# Mutating a nanobody against a YlxR domain-containing protein

The target is a YlxR domain-containing protein from the Terrabacteria group.

Target sequence: MQTKKKISLRKCVVSNQMYPKKELIRVVKTTNDEVLIDSTGKLNGRGAYLRPTLAIWEQAKKNRALERALHMKLSDEFYEELKKEIVEGWD

Starting nanobody, numbered sequentially along the chain: EVQLVESGGGLVQAGGSLRLSCAASGFTVGFSAMGWYRQAPGKQRVVVASIYSSTDTRYPDSVKGRFTISRDNAKNTVYLQMNSLKPEDTAVYYCAKYSAGPGGEYPHWGQGTQVTVSS

Backbone model:
């Protein structure tokens, strides 16, 4: 038996456009000020969503949109890890 | 590519301890949720420890107080400290990393390491 599901939308912090949550990658700043790529949806903290494309990744790094959304600086190592997740899981 | 290699399993007497290691490559453990699962013969693979952040670890009641998950970001390695081992802890133990894609959450598994607890 199948049920119709309502599509949850979230804003991409880079483009400011709304997309289905499943089309976006979530980055979380935890309550202990750690940053994680939230693949589970179970992480507690301040979340930001972005479209998982290299163009969006490049813009996020250039204009610091993720850092503003999370209220924290992000290391080059984190940006590279985010890029890997996009290429491996969404490309 | 994500690779997970478990080690540290073996034969131990009941009441003993083991420390399992999970060497990770292809990603940074400190930026991901990680877990340990186990599978006993004829049973389903079940979670025994999860680490969501340095301050957010979770355990089922069957192992709470006896098992501790941790990680060493400098070594890109996740650990499972298992204390007060019981024969029912006998299983193959697997390290897991969770990734997300268009189809939802999917895990990456290691090859597993055997833990055998004798009475």
């Amino acid at each position: 038996m199948q049920t119709k599901k309502k599509i949850s939308l979230r804003k991409c912090v880079v483009s400011n456009q709304m997309y289905p949550k499943k089309e976006l990658i979530r980055v979380v700043k935890t309550t202990n000020d750690e940053v994680l790529i939230d693949s589970t949806g179970k992480l507690n903290g301040r979340g930001a969503y972005l479209r998982p494309t290299l163009a969006i990744w490049e813009q996020a790094k250039k204009n610091r949109a993720l850092e503003r959304a999370l209220h924290m600086k992000l290391s080059d190592e984190f940006y590279e890890e985010l890029k890997k997740e996009i290429v491996e899981g969404w490309d | 590519e994500v690779q997970l290699v478990e080690s540290g399993g073996g034969l131990v007497q009941a009441g003993g301890s083991l420390r399992l290691s999970c060497a990770a490559s292809g990603f940074t453990v400190g930026f991901s949720a990680m877990g340990w699962y186990r599978q006993a013969p004829g049973k389903q693979r079940v979670v025994v420890a999860s680490i969501y952040s340095s301050t957010d670890t979770r355990y089922p009641d069957s192992v709470k107080g006896r098992f501790t998950i941790s990680r060493d970001n400098a070594k890109n390695t996740v650990y499972l400290q298992m204390n007060s081992l019981k024969p029912e802890d006998t299983a193959v133990y697997y390290c897991a990393k969770y990734s997300a894609g268009p189809g939802g959450e999917y895990p990456h598994w290691g090859q597993g390491t055997q833990v055998t607890v004798s009475s």

All structures and binding outcomes here are computed predictions, not measurements.

## 1. Positions 31 and 108

How does the starting binder fare with leucine in place of Phe31 in CDR1 and lysine in place of His108 in CDR3?

Prediction: Predicted affinity decreases sharply. Phe31 originally rests against target Val35, Glu77, Phe78 and Glu81, whereas His108 only grazes target Glu88. The mutant cannot be placed reliably on the target. Loss of the aromatic ring is a plausible cause, though neither mutation is isolated.

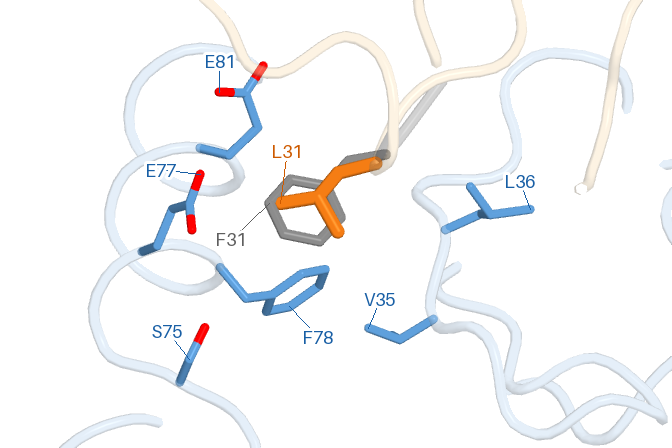
Leucine (orange) in place of Phe31 (gray), with target residues including Val35, Glu77, Phe78 and Glu81 in blue. Here and below, any dashes link polar atoms that lie close in one sampled model; only those that persist from model to model count as bonds in the text.

## 2. Positions 58 and 98

What follows from glutamine in place of Arg58 in CDR2 and asparagine in place of Tyr98 in CDR3?

Prediction: This is a far poorer predicted binder. In the current lead, Arg58 hydrogen-bonds to the backbone of target Lys42, while Tyr98 lies against target Thr40 and bonds through its backbone to target Ser39. No dependable complex emerges, so either shortened side chain could be responsible.

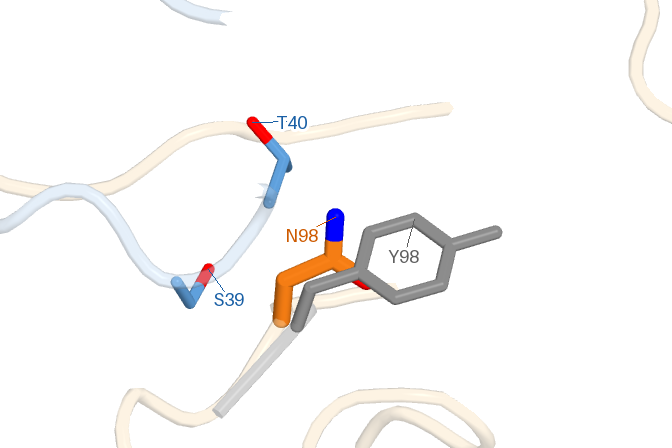
Asparagine in place of Tyr98, beside target Ser39 and Thr40.

## 3. Position 58

What does serine in place of Arg58 do alone?

Prediction: It is expected to reduce affinity greatly, and the binding arrangement becomes uncertain. Serine is probably too short to reach the backbone of target Lys42. Like glutamine, it also lacks arginine's charge, suggesting that reach, charge or both matter here.

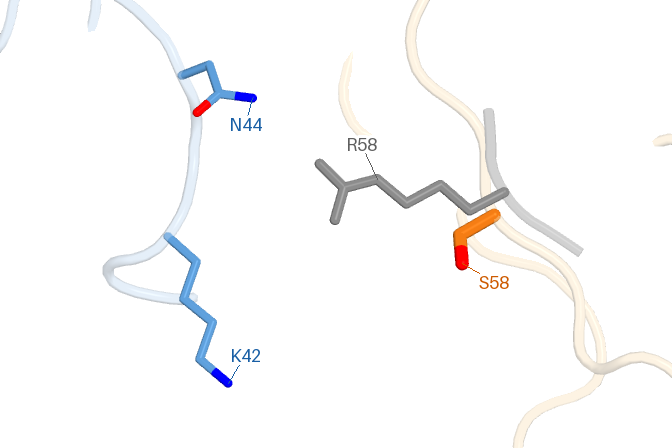
Serine in place of Arg58, near target Lys42 and Asn44.

## 4. Position 31

How does arginine in place of Phe31 compare with the current lead?

Prediction: It is far inferior by the score, with no trustworthy bound structure. Target Glu77 and Glu81 might seem to invite a positive charge, but the phenyl ring also covers target Val35 and Phe78. This patch appears to prefer a broad hydrophobic side chain.

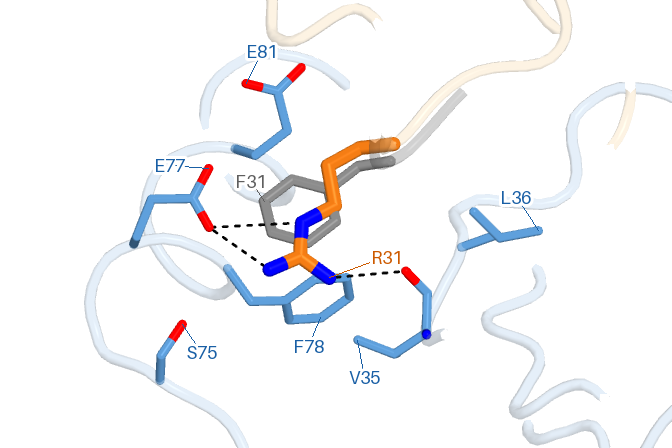
Arginine in place of Phe31, with target Val35, Glu77, Phe78 and Glu81.

## 5. Position 102

What happens with arginine in place of Pro102 in CDR3?

Prediction: Predicted affinity increases, and this mutant becomes the current lead. Proline simply leans on target Trp90. Arginine forms a backbone-to-backbone hydrogen bond with target Gly89 and also bonds to the Trp90 backbone. Proline lacks both a backbone NH and a side-chain donor, so supplying these probably helps.

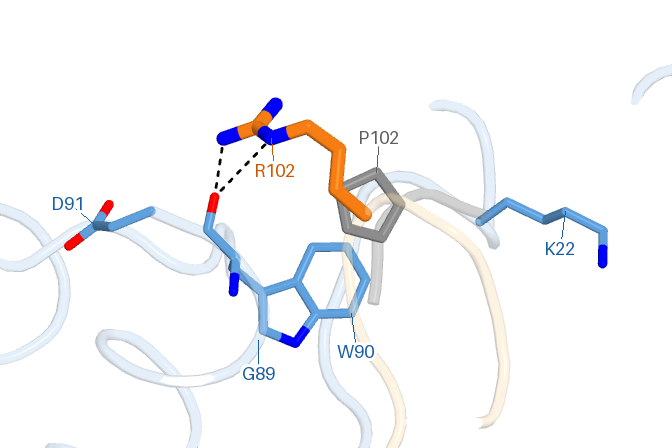
Arginine in place of Pro102, near target Gly89, Trp90 and Asp91.

## 6. Positions 54 and 108

What is the effect of lysine in place of Ser54 in CDR2, with arginine in place of His108?

Prediction: The pair is expected to reduce affinity. Lys54 keeps its backbone bond to target Glu34 but trades serine's side-chain hydrogen bond for packing. Arg108 bonds to the backbone of target Glu88, where histidine engaged the side chain. Binder Ala100 and Arg102 also lose their hydrogen bonds to the target's Gly89–Trp90 stretch, which may explain the decline.

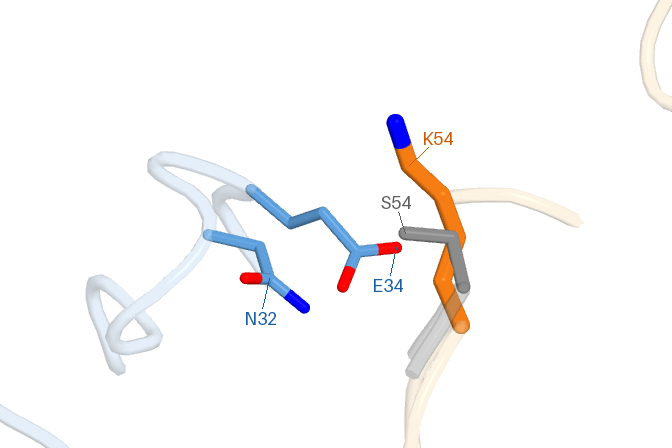
Lysine in place of Ser54, beside target Asn32 and Glu34.

## 7. Positions 55 and 101

How does the binder respond to serine in place of Thr55 in CDR2 and tryptophan in place of Gly101 in CDR3?

Prediction: The mutant is a poorer predicted binder. Ser55 hydrogen-bonds to target Asn32, which threonine packed against. Trp101 meets target Ile25 and Gly89, where glycine made little contact. However, binder Thr28 loses its bond to target Glu77, and binder Tyr98 and Ala100 lose contacts with target Ser39. The bulky ring may displace the loop, although the mutations are not separated.

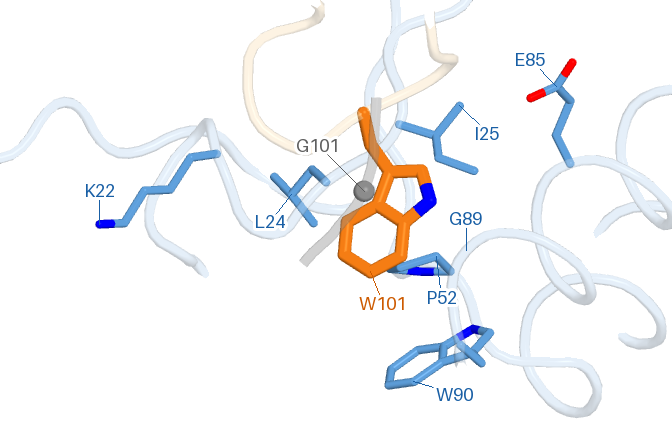
Tryptophan in place of Gly101, with the old binder laid onto the new pose, near target Ile25, Gly89 and Trp90.

## 8. Position 102

What does aspartate in place of Arg102 do?

Prediction: Predicted affinity decreases steeply, and no reliable complex is found. Aspartate's side chain cannot donate the hydrogen bond that arginine makes to the backbone of target Trp90. Its charge may also repel nearby target Asp91, a problem that neither proline nor arginine would have.

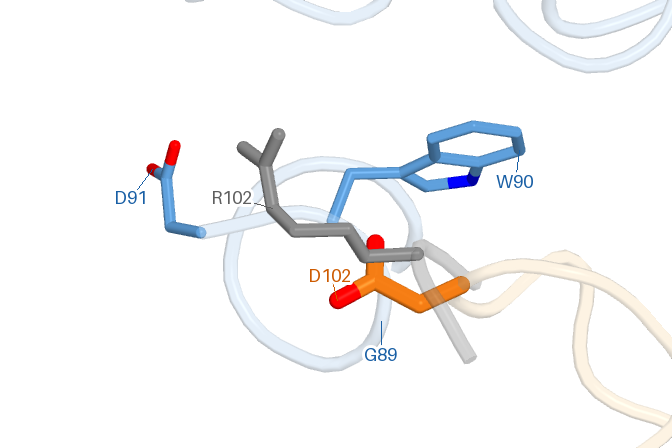
Aspartate in place of Arg102, with target Gly89, Trp90 and Asp91.

## 9. Position 32

What comes of asparagine in place of Ser32 in the binder's CDR1?

Prediction: This mutation is expected to enhance affinity greatly and is carried forward. Serine only brushes target Leu36, Glu81 and Glu85, whereas the longer amide hydrogen-bonds to Glu81. Binder Thr28 also switches its side-chain bond from target Glu77 to Glu81. Together, these bonds plausibly secure CDR1 against the target helix.

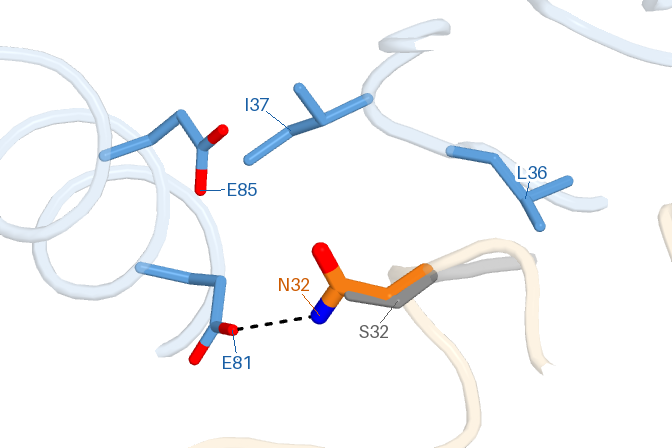
Asparagine in place of Ser32, near target Leu36, Ile37, Glu81 and Glu85.

## 10. Positions 54 and 100

How does alanine in place of Ser54 fare alongside arginine in place of Ala100 in CDR3?

Prediction: The mutant is superior by the score and becomes the current lead. Ala54 retains only its backbone bond to target Glu34. Arg100 keeps alanine's contacts with target Ser39 and Trp90, loses a backbone bond to target Glu85, and now packs against Trp90, as does binder Arg102. Covering that tryptophan may outweigh the losses, but neither mutation can be credited alone.

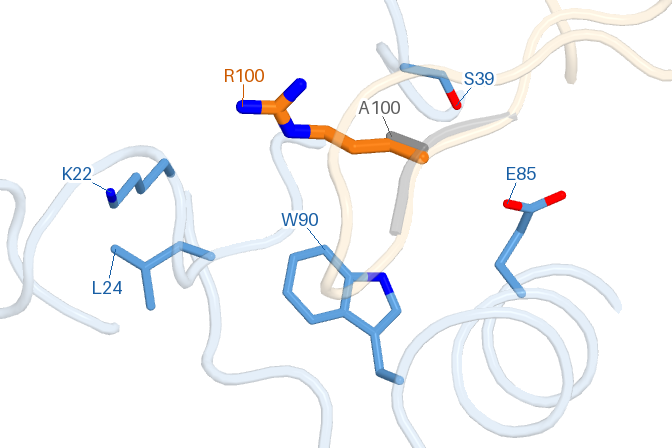
Arginine in place of Ala100, among target Lys22, Leu24, Ser39, Glu85 and Trp90.

## 11. Position 99

What results from valine in place of Ser99 in CDR3?

Prediction: The result is a much poorer predicted binder. Both residues make only glancing contact with target Ser39 and Glu85, so direct contacts explain little. Elsewhere, binder Arg102 stops packing against target Trp90, and binder His108 loses its bond to target Glu88. Branched valine may alter the loop's shape.

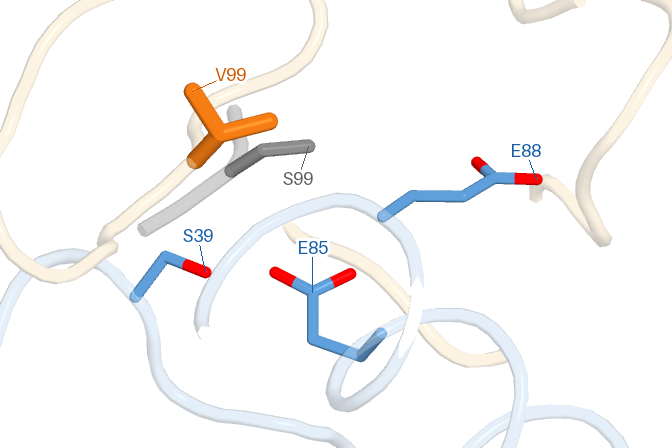
Valine in place of Ser99, near target Ser39, Glu85 and Glu88.

## 12. Position 106

How does lysine in place of Tyr106 in CDR3 compare?

Prediction: Predicted affinity is essentially unchanged, and the current lead stays. Tyrosine lies against target Glu88 and hydrogen-bonds to it. Lysine bonds to that residue's backbone instead, while binder His108 loses its own bond to Glu88. The added charge produces no salt bridge.

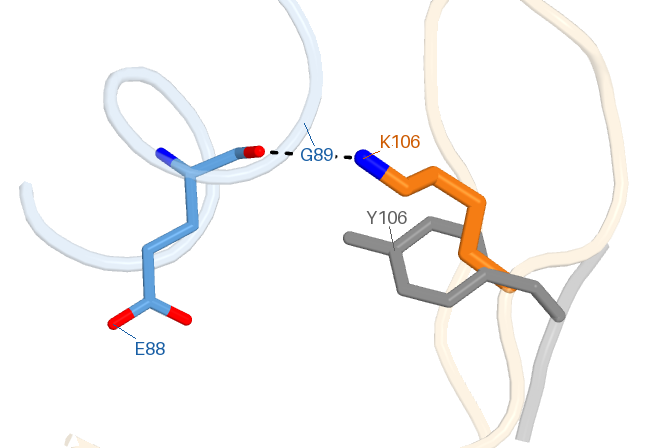
Lysine in place of Tyr106, beside target Glu88 and Gly89.

## 13. Positions 32 and 102

What happens to the binder with serine in place of Asn32 and proline in place of Arg102?

Prediction: It is far inferior by the score. These reversions remove hydrogen bonds to target Glu81, Gly89 and Trp90, though proline still rests on Trp90. The bond from binder His108 to target Glu88 also disappears. This agrees with the separate gains from Asn32 and Arg102.

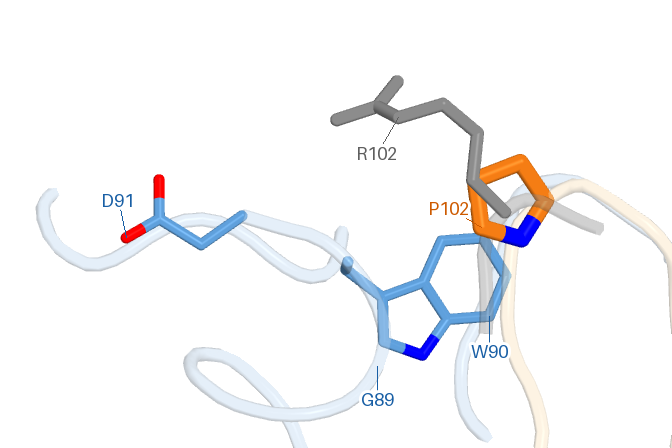
Proline in place of Arg102, with target Gly89, Trp90 and Asp91.

## 14. Positions 31 and 101

What about leucine in place of Phe31, together with threonine in place of Gly101?

Prediction: The combination is expected to reduce affinity substantially. Leu31 preserves the backbone bond with target Ile37 and contact with target Phe78 and Glu81, but no longer covers Val35 or Glu77. Thr101 settles against target Gly89, which glycine scarcely reached. The smaller footprint at 31 fits a preference for phenylalanine, although losing glycine's flexibility could contribute.

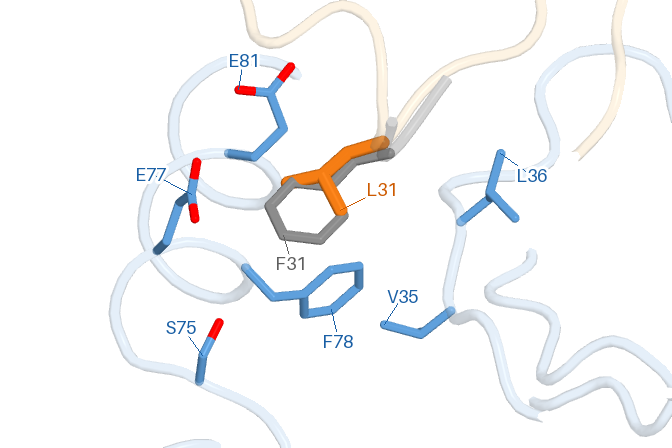
Leucine in place of Phe31, near target Val35, Glu77, Phe78 and Glu81.

## 15. Positions 33 and 107

What follows from glutamine in place of Ala33 in CDR1 and isoleucine in place of Pro107 in CDR3?

Prediction: This is a better predicted binder, and both mutations join the current lead. Alanine hardly reaches the target, whereas Gln33 hydrogen-bonds to the backbones of target Ile37 and Ser39 and fits against Thr40 and Leu43. Neither residue at 107 makes lasting contact. Glutamine is the likelier contributor, but an effect of Ile107 on loop shape remains possible.

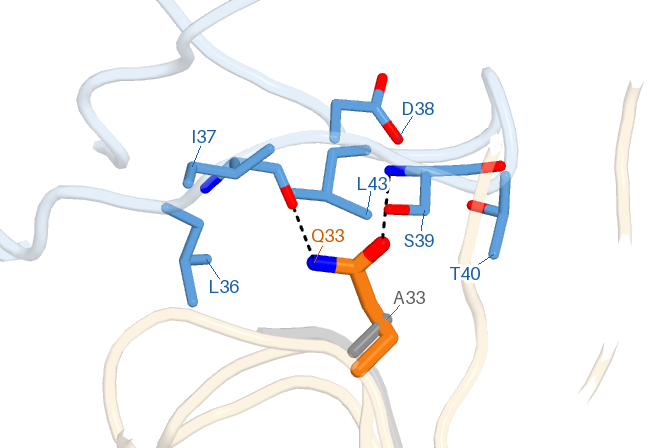
Glutamine in place of Ala33, among target Ile37, Ser39, Thr40 and Leu43.

## 16. Positions 98 and 108

What is the effect of threonine in place of Tyr98 and arginine in place of His108?

Prediction: The mutant is about level by the score and is not carried forward. Thr98 keeps the backbone bond to target Ser39 and packs against both Ser39 and Thr40. Arg108 replaces a hydrogen bond to target Glu88 with a salt bridge. Binder Gln33 gains a bond to the backbone of target Thr40, while binder Arg100 loses one to that of target Leu24, so the changes may cancel.

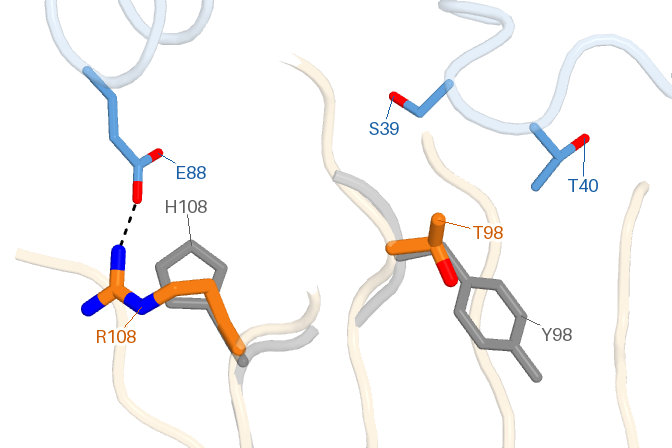
Threonine in place of Tyr98 and arginine in place of His108, with target Ser39, Thr40 and Glu88.

## The resulting design

Mutant 15 is the best overall, with a confidently modelled interface and far higher predicted affinity than the start. It carries Asn32, Gln33, Ala54, Arg100, Arg102 and Ile107.

Final sequence: EVQLVESGGGLVQAGGSLRLSCAASGFTVGFNQMGWYRQAPGKQRVVVASIYSATDTRYPDSVKGRFTISRDNAKNTVYLQMNSLKPEDTAVYYCAKYSRGRGGEYIHWGQGTQVTVSS

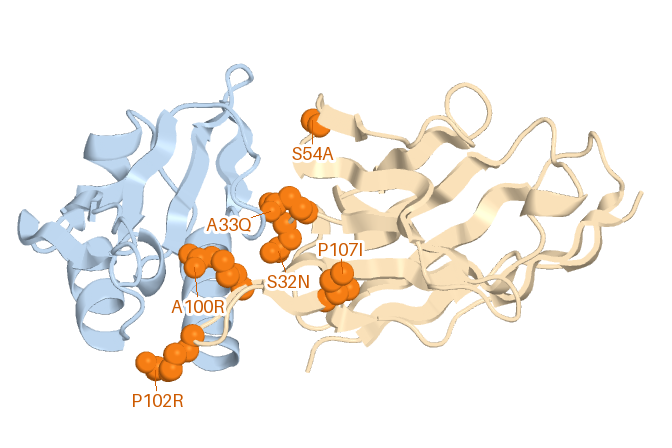
The final complex, with the target pale blue, the binder pale orange and side chains that differ from the start as orange spheres.

## What this target wants from a binder

In CDR1, the predictions favor an aromatic ring at 31 over target Val35 and Phe78, followed by amides: Asn32 for target Glu81 and probably Gln33 for the target backbone at Ile37 and Ser39. They also favor long hydrogen-bond donors, with Arg58 reaching target Lys42, and Arg102 and probably Arg100 engaging target Trp90. Binder Arg71 and Lys97, never varied, form salt bridges with target Glu34 and Glu85, respectively.

Binder positions 98, 106 and 108 tolerate some substitutions. The predictions argue against replacing Phe31, shortening Arg58, and putting aspartate at 102 or valine at 99. Enlarging Gly101 or placing lysine at 54 also looks unfavorable, though that evidence comes only from paired mutations.